# Fitting a nanobody to a cupin barrel

The target is a Cupin 2 conserved barrel domain-containing protein from Bacteroidia; the sequence used may be one domain of it. The site comprises its N-terminal stretch and the neighbouring strands and loops, a mix of hydrophobic side chains, polar groups and accessible backbone.

Target sequence: MKGELNSKILVNRPDKQVVLTIIHKDTEIDSFQSDDSVTLFVVGGKLKLHTRKESIILKEGQLLKLHKKVNYSFTTWKETVFLLTIVNR

Starting nanobody: QVQLVESGGGLVQAGGSLRLSCAASGATSRLNMMTWFRQAPGKEREFVAAVQLIAGLTTYLPSVKGRFTISRDNAKNTVYLQMSSLKPEDTAVYYCGGKDINSNVFSDEDDYWGQGTQVTVSS

Predicted structure:
């Protein structure tokens, strides 16, 4: 038995983090919010991002810059791999 | 090289609340993720909630979503599980697990484990 997501830290500098995340089919990431500059890049699979106002679908190869201080939840239809790039300045 | 210590368990009436803590010590910069599991007598260990310690991504067992909240305090190297609206079926030993930054991203097993803390919910 394991958790619903796995991750790998690719870069961990004071001003920049890059986190690879693998989530299983039909998984929900409940909450993500950041004061930093965040981009999300889908390496494989398909990811649905939800806010209070809207939803956005990202397919393999697509990138989105997330709005600061907005709460997102993420859902999938299949195993999905994505990168979060977080810049803290 | 990383030690995990759970606390906060106890006996509580149904509908009540508890906050569990998992304090990490040692080489804590090596922690990638922390996860709460639980195990009731005669049952297999069950995933409850997880948090990725850099990005803050969280996920939950569906049956506890809305009732349990995982959170972290990076300054204290501690992860919390706030449990509310507790039910007798939540009775279990709760374990904190941690994944090392060098762990295989496809691995099903955590690298570090605490000793567990008992939660008992009476009707």
């Amino acid at each position: 038995m394991k958790g619903e997501l796995n991750s790998k830290i690719l870069v961990n500098r004071p001003d920049k983090q890059v986190v690879l995340t693998i989530i299983h089919k039909d998984t929900e990431i409940d909450s993500f919010q950041s004061d930093d500059s965040v981009t999300l890049f889908v390496v494989g699979g398909k990811l649905k991002l939800h806010t209070r106002k809207e939803s956005i679908i990202l397919k393999e190869g697509q990138l989105l810059k997330l709005h600061k201080k907005v709460n997102y939840s993420f859902t999938t239809w299949k195993e999905t791999v994505f990168l979060l790039t977080i810049v803290n300045r | 090289q990383v030690q995990l210590v759970e606390s906060g368990g106890g006996l509580v009436q149904a509908g009540g609340s508890l906050r569990l803590s998992c304090a990490a010590s040692g080489a804590t910069s090596r922690l990638n993720m922390m996860t709460w599991f639980r195990q009731a007598p005669g049952k297999e260990r069950e995933f409850v909630a997880a948090v990725q310690l850099i990005a803050g991504l969280t996920t939950y067992l569906p049956s506890v979503k809305g009732r349990f909240t995982i959170s972290r305090d990076n300054a204290k190297n501690t992860v919390y599980l706030q449990m509310s609206s507790l039910k007798p079926e939540d009775t279990a030993v709760y374990y904190c697990g941690g994944k090392d930054i060098n762990s295989n991203v496809f691995s099903d097993e955590d690298d570090y484990w605490g000793q567990g803390t008992q939660v008992t919910v009476s009707s």

Every structure and binding outcome here comes from computation, not experiment. Residues are numbered sequentially along each chain, rather than by an antibody scheme, and belong to the nanobody unless marked as the target's. Each trial mutates the template, the best design so far, and is compared with it.

## CDR2 and CDR3

Trial 1. Ile54 in CDR2 rests against target Ile9, Gln17 and Val19. What does Ile54Tyr do?

Prediction: Computed binding goes down, so the template stays. Tyrosine keeps target Ile9 and reaches Asn12, but leaves Gln17 and Val19, while Asn32 and Gln52 also lose packing. The ring is probably too bulky for this patch.

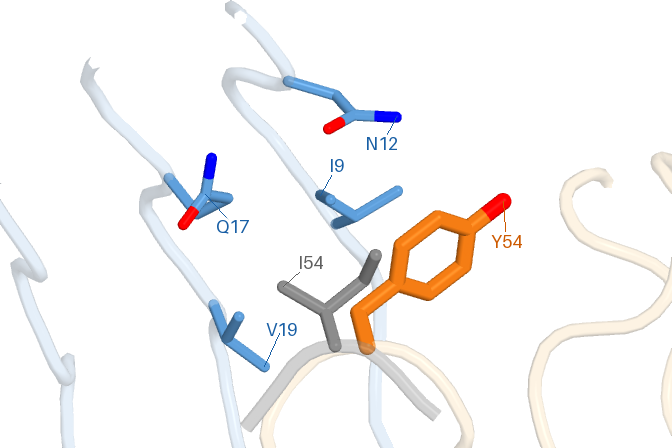
Ile54Tyr beside target Ile9, Asn12, Gln17 and Val19, with the old side chain gray, the new orange and the target blue. Only one of the repeated predictions is pictured each time, with dashes for its possible hydrogen bonds; the text goes by what most predictions agree on, which may be fewer bonds.

Trial 2. Ile54 has those same neighbours; in CDR3, Phe106 touches target Ile22 and Asp108 target Lys2. How does Ile54Val + Phe106Tyr + Asp108Tyr fare?

Prediction: It outperforms in silico and becomes the template. Val54 keeps isoleucine's partners, and Tyr106 only grazes target Asn6. Tyr108 lies against target Glu4, Asn6 and His24, hydrogen-bonding to the histidine, and Ser107 gains a backbone hydrogen bond to target Asn6. Replacing an acid near target Glu4 with a ring may help, but no mutation is isolated.

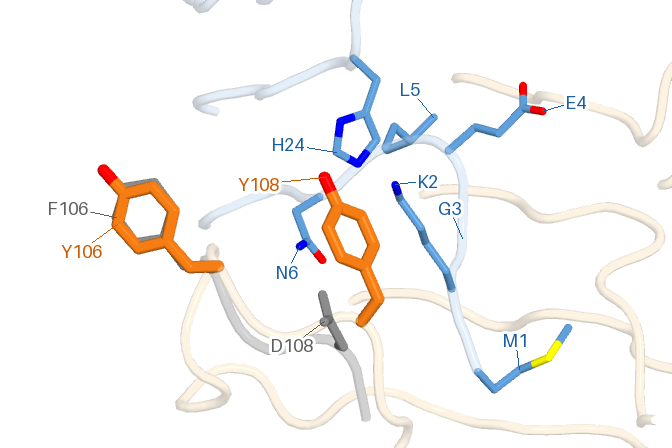
Asp108Tyr and Phe106Tyr with target Met1 through Asn6 and His24.

Trial 3. In CDR3, Asn102 brushes target Lys8 and Asn104 has no lasting contact. What follows from Asn102Gly + Asn104Ser?

Prediction: Computed binding is about the same, and the template is kept. Gly102 and Ser104 merely skim target Lys8 and Asn6, respectively, suggesting that these side chains are peripheral.

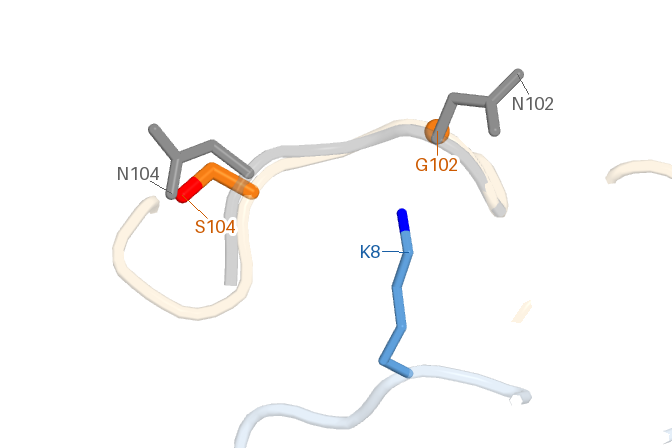
Asn102Gly and Asn104Ser near target Lys8.

Trial 4. Ser107 in CDR3 hydrogen-bonds through its backbone to target Asn6. What is the effect of Ser107Gly?

Prediction: The predicted affinity is lower, and serine stays. The hydrogen bond disappears although glycine has the same backbone atoms. Its extra flexibility may let the loop drift out of position.

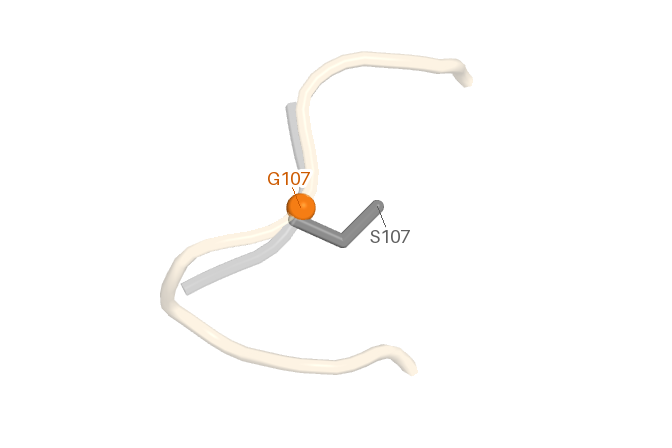
Ser107Gly, with no target residue close enough to draw.

Trial 5. Gln52 in CDR2 contacts target Ser7 and Val19, Asn102 brushes target Lys8, and Tyr108 meets target Glu4, Asn6 and His24. What about Gln52Phe + Asn102Thr + Tyr108His?

Prediction: Computed binding goes down sharply, and the mutations are dropped. The nanobody cannot be placed reliably on the target, so no contacts are available to explain the loss.

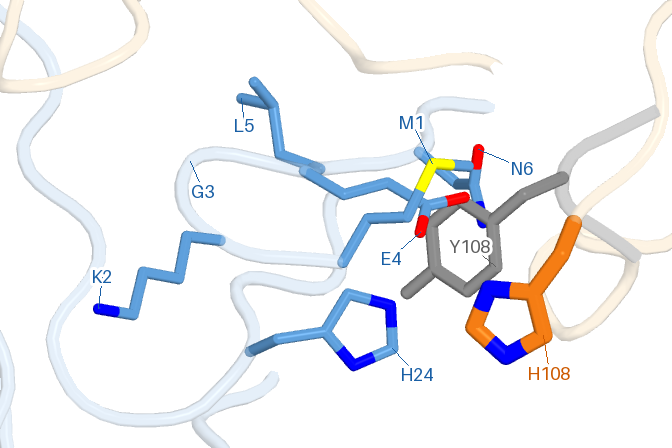
Tyr108His with target Met1 through Asn6 and His24.

Trial 6. Gln52 again contacts target Ser7 and Val19, and Thr58 in CDR2 pairs backbones with target Asp30. Val105 in CDR3 touches target Lys8 and Ile22, its backbone bonding to target Asn6. How does Gln52Arg + Thr58Ile + Val105Leu compare?

Prediction: It underperforms by a wide margin in silico and is discarded. Arg52 adds a hydrogen bond to target Thr21, Ile58 extends the pairing to target Ser31, and Leu105 reaches target Ser7 and Leu20. However, Met33 and Lys99 lose contacts with target Asn6, and Leu57 with target Thr21. The larger side chains may gain their contacts by displacing others.

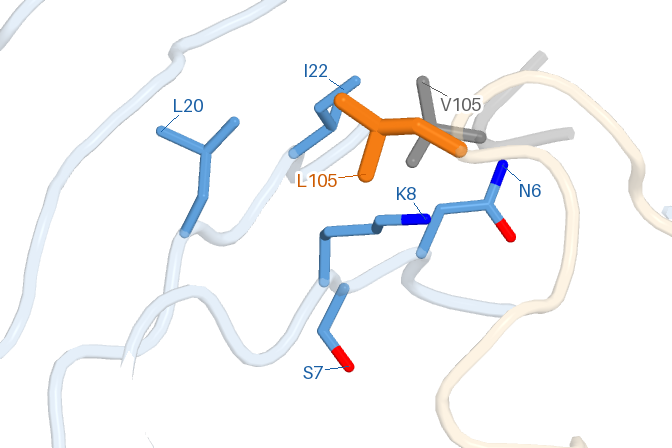
Val105Leu among target Asn6, Ser7, Lys8, Leu20 and Ile22.

## Around the target's first strand

Trial 7. Asn32 in CDR1 hydrogen-bonds to the backbone and side chain of target Ser7 and touches target Ile9. Thr59 in CDR2 touches target Leu5 and bonds to the backbone of target Glu28. What does Asn32Ser + Thr59Leu do?

Prediction: The predicted binding is far weaker, so the template stands. Ser32 loses the bond to the target Ser7 side chain. Leu59 spreads over target Glu4, Leu5, Thr27 and Ile29 but lacks threonine's hydrogen bond, and Ile101 loses its backbone bond to target Lys8. Added packing apparently fails to repay these polar losses.

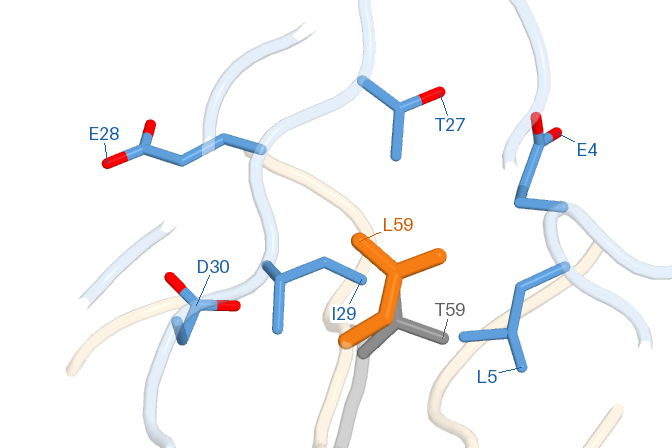
Thr59Leu with target Glu4, Leu5 and Thr27 through Asp30.

Trial 8. Met33 in CDR1 lies against target Leu5 and Asn6. What happens with Met33Ile?

Prediction: Computed binding goes up, and Ile33 joins the template. It touches the same residues, while framework Phe47 gains contact with target Lys2, and Lys99 with target Asn6. A stiffer, branched hydrophobe may fill this space with less loss of freedom than methionine.

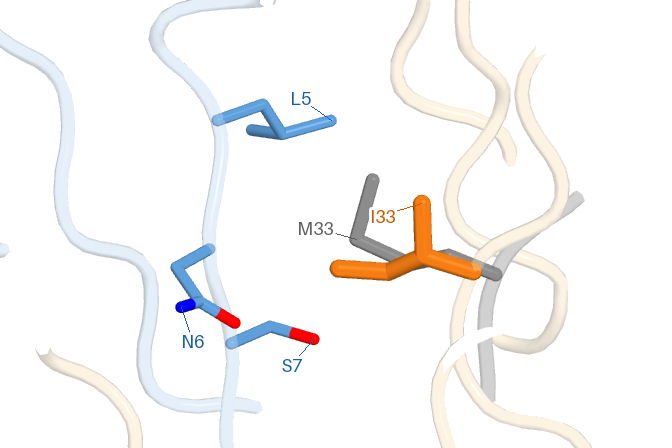
Met33Ile beside target Leu5, Asn6 and Ser7.

Trial 9. Asn32 bonds to target Ser7, Ile33 meets target Leu5 and Asn6, and Lys99 in CDR3 also touches that asparagine. How does Asn32Thr + Ile33Ser + Lys99Gln fare?

Prediction: The predicted affinity is much lower, and nothing is carried forward. Gln99 hydrogen-bonds to target Asn6 and Ser7, but Thr32 loses the bond to that serine's side chain, and Ser33 gives up isoleucine's packing. The CDR1 losses may matter, as may removing lysine's charge.

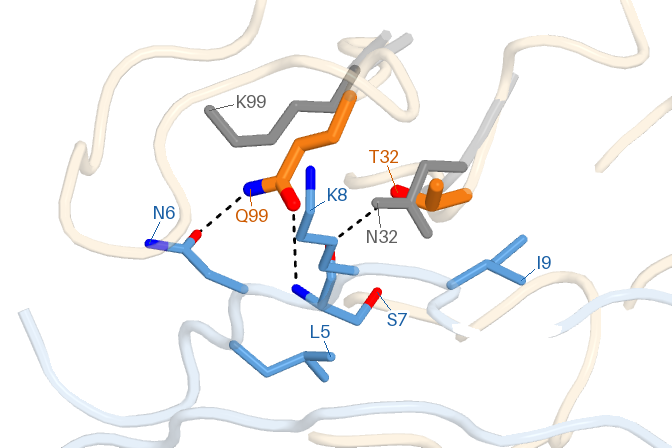
Asn32Thr and Lys99Gln along target Leu5 through Ile9.

Trial 10. Lys99 leans on target Asn6. What does Lys99Thr do alone?

Prediction: Computed binding goes down steeply, so lysine stays. Thr99 leaves target Asn6 and only grazes target Lys2; Ser107 loses its backbone bond too. Lysine's reach, and perhaps its charge, seems to help hold CDR3 against this strand.

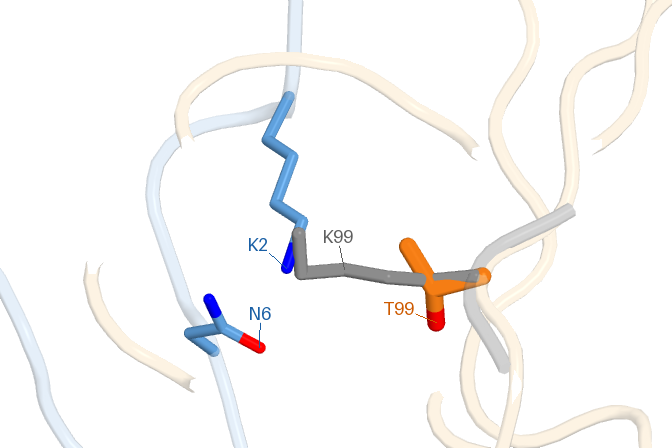
Lys99Thr near target Lys2 and Asn6.

Trial 11. Asn32 bonds to target Ser7 and Ser107 to target Asn6, while Tyr108 has no persistent contact in this template's model. What comes of Asn32Asp + Ser107Ala + Tyr108Val?

Prediction: The variant greatly underperforms in silico and is set aside. Asp32 loses the bond to the target Ser7 backbone, plausibly because aspartate lacks asparagine's amide donor. Ala107 loses its backbone bond, and Val108 only skims target Met1 and Glu4. The blame cannot be apportioned.

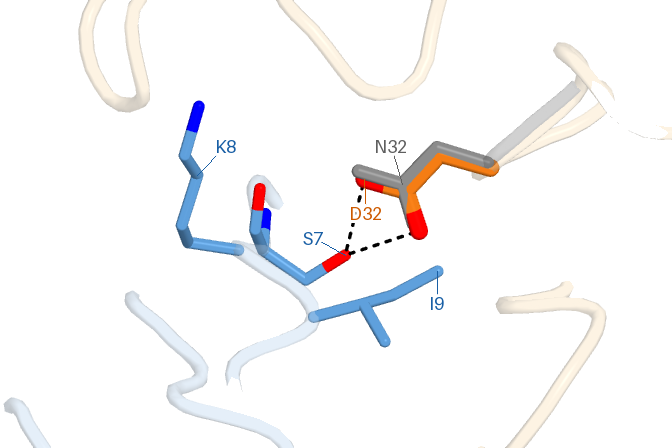
Asn32Asp beside target Ser7, Lys8 and Ile9.

## The CDR2 face

Trial 12. Asn32 bonds to target Ser7, and Val54 covers target Ile9, Gln17 and Val19. Thr59 now bonds to the backbone of target Gly3 and touches target Leu5 and Ile29. What does Asn32Trp + Val54Met + Thr59Gln give?

Prediction: Far weaker predicted binding leaves the template unchanged. No trustworthy bound arrangement emerges. Every replacement is larger, so crowding is plausible, but there are no contacts to confirm it.

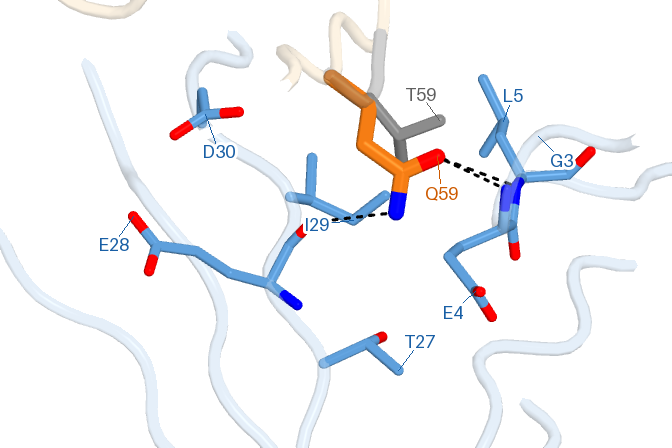
Thr59Gln with target Gly3 through Leu5 and Thr27 through Asp30.

Trial 13. Leu57 in CDR2 nestles among target Thr21, Ile29, Phe32, Phe82 and Leu84; Thr59 sits as just described. How does Leu57Val + Thr59Val compare?

Prediction: It underperforms in silico and is not kept. Val57 touches target Leu5, Ile29 and Phe32 but no longer Thr21, Phe82 or Leu84. Val59 retains only target Leu5. Valine is probably too short for the hydrophobic pocket at position 57, and it lacks the bonding hydroxyl at 59; either could matter.

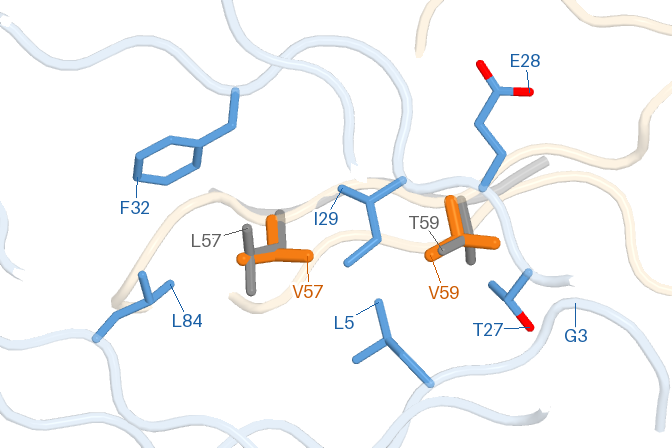
Leu57Val and Thr59Val with target residues including Gly3, Leu5, Ile29, Phe32 and Leu84.

Trial 14. In this template Gln52 rests on target Leu5. What is the effect of Gln52Gly?

Prediction: The predicted affinity is lower, so glutamine remains. Glycine hardly reaches target Leu5, and framework Phe37 and Phe47 rearrange their contacts with the target's N-terminus. Removing the side chain may leave a gap or loosen CDR2.

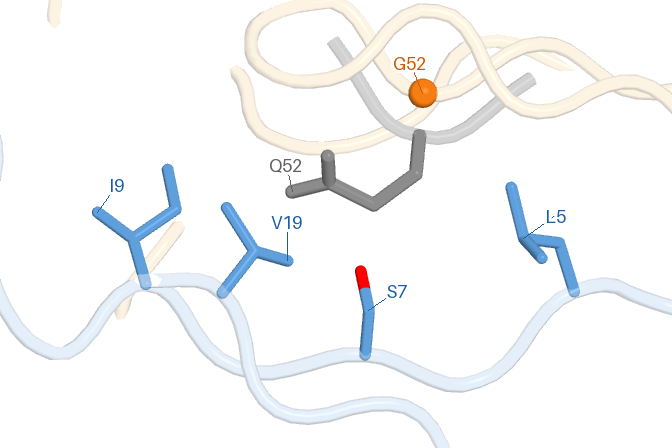
Gln52Gly near target Leu5, Ser7, Ile9 and Val19.

## CDR3 and its neighbouring loops

Trial 15. Val105 touches target Lys8 and Ile22 and bonds through its backbone to target Asn6; Asp110, also in CDR3, has no regular partner. What does Val105Ile + Asp110Tyr do?

Prediction: The predicted binding is stronger, and both mutations enter the template. Ile105 keeps valine's contacts and adds packing against target Asn6, Ser7 and Leu20. Tyr110 hydrogen-bonds to target Glu4, which aspartate would tend to repel. Either may help, although Leu105 also reaches target Leu20 in the losing combination of trial 6.

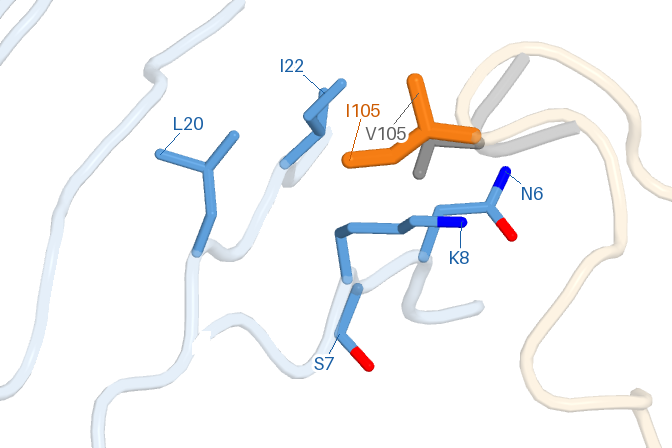
Val105Ile among target Asn6, Ser7, Lys8, Leu20 and Ile22.

Trial 16. Ile33 lies along target Leu5, Asn6 and Ser7, and Lys99 hydrogen-bonds to target Asn6. What follows from Ile33Glu + Lys99Glu?

Prediction: The predicted affinity is far lower, and the template holds. With no dependable model of the complex, the cause is uncertain. Burying a charge at position 33 and reversing one at 99 could both be costly.

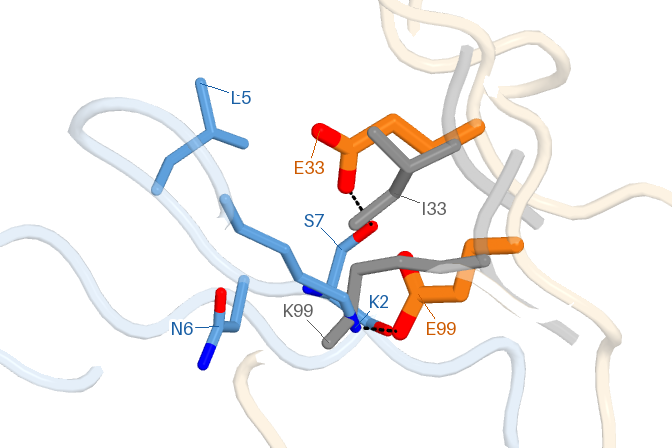
Ile33Glu and Lys99Glu with target Lys2, Leu5, Asn6 and Ser7.

Trial 17. Tyr106 now contacts target Ile22. How does the reversion Tyr106Phe fare?

Prediction: Computed binding is essentially level, and tyrosine is retained. Phenylalanine makes the same contact, so the hydroxyl appears dispensable.

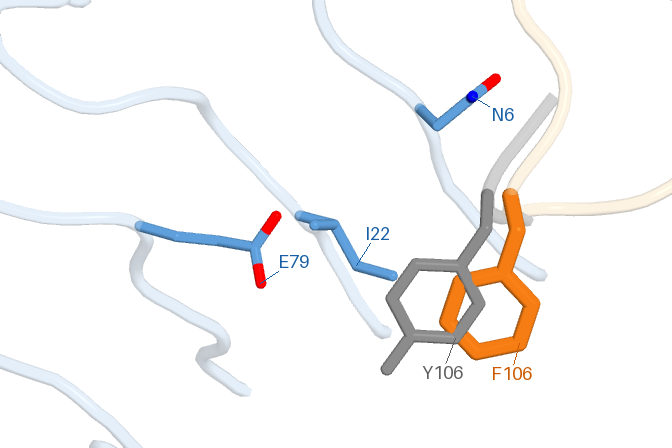
Tyr106Phe near target Asn6, Ile22 and Glu79.

Trial 18. Thr58 bonds to the backbone of target Asp30 through both backbone and side chain, and Ser107's backbone bonds to target Asn6. What about Thr58Ser + Ser107Pro?

Prediction: The pair underperforms in silico and is dropped. Ser58 keeps only the backbone pairing, while Pro107 comes away from the target. Lys99 loses its bond to target Asn6, and Tyr106 trades target Ile22 for Glu79. Proline, rigid and lacking a backbone NH, may reshape CDR3, though Ser58 could contribute.

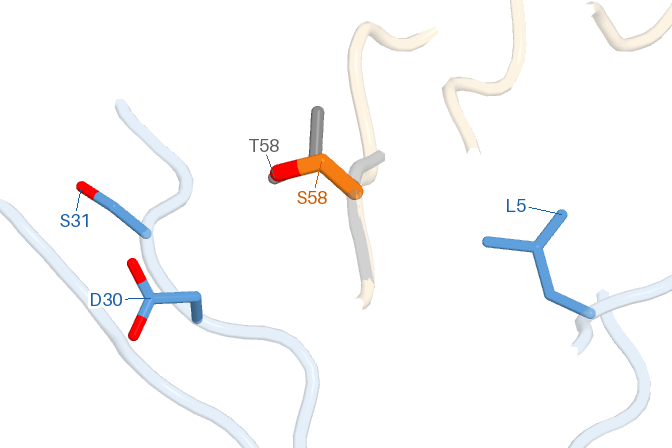
Thr58Ser beside target Leu5, Asp30 and Ser31.

Trial 19. Asn32 hydrogen-bonds to target Ser7, and Tyr110 to target Glu4. What does Asn32Gly + Tyr110Trp do?

Prediction: Computed binding goes down markedly, and neither mutation is kept. Gly32 only brushes target Ile9, and Trp110 target Glu4 and Leu5. Losing the hydrogen bonds at both positions is the likely cause of this large drop.

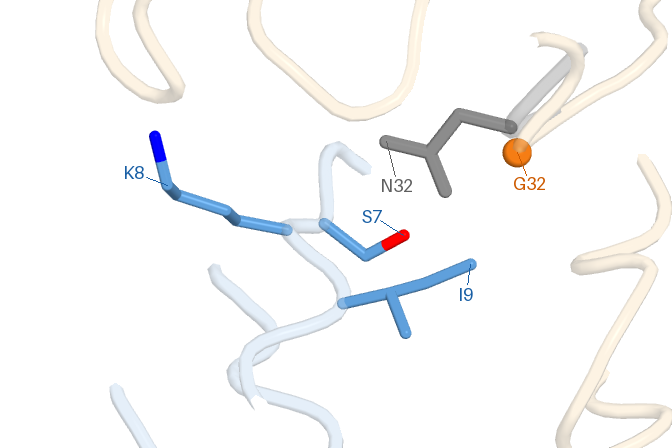
Asn32Gly beside target Ser7, Lys8 and Ile9.

## The whole interface

The best design is the template from trial 15, carrying Met33Ile + Ile54Val + Val105Ile + Phe106Tyr + Asp108Tyr + Asp110Tyr. Its predicted affinity is far higher than the starting nanobody's, and its interface is modelled with confidence.

Final nanobody: QVQLVESGGGLVQAGGSLRLSCAASGATSRLNIMTWFRQAPGKEREFVAAVQLVAGLTTYLPSVKGRFTISRDNAKNTVYLQMSSLKPEDTAVYYCGGKDINSNIYSYEYDYWGQGTQVTVSS

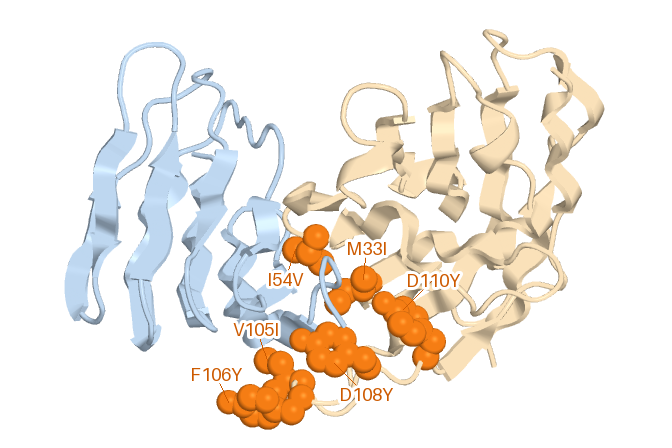
The final complex, target pale blue and nanobody pale orange, with side chains that differ from the start as orange spheres.

Along the target's first strand, the predictions favor an amide at binder position 32, a branched hydrophobe at 33, lysine at 99 and serine at 107, with the CDR3 backbone hydrogen-bonding to target Asn6 and Lys8. Single mutations support the choices at 33, 99 and 107; Asn32 is tested only in combinations, all with much weaker predicted binding.

In CDR2 they favor glutamine at 52, a compact aliphatic residue at 54, leucine at 57 for the hydrophobic pocket, and threonines at 58 and 59 for the target's backbone. Framework Lys65, never varied, forms salt bridges with target Glu28 and Asp30. In CDR3 they accept phenylalanine or tyrosine at 106 and, on evidence from combined mutations, favor isoleucine at 105 and tyrosines over acids at 108 and 110, near target Glu4.

The predictions argue against bulky replacements at 52 and 54, glycine at 52 or 107, polar or charged residues at 33, and changes that add packing at the expense of existing hydrogen bonds.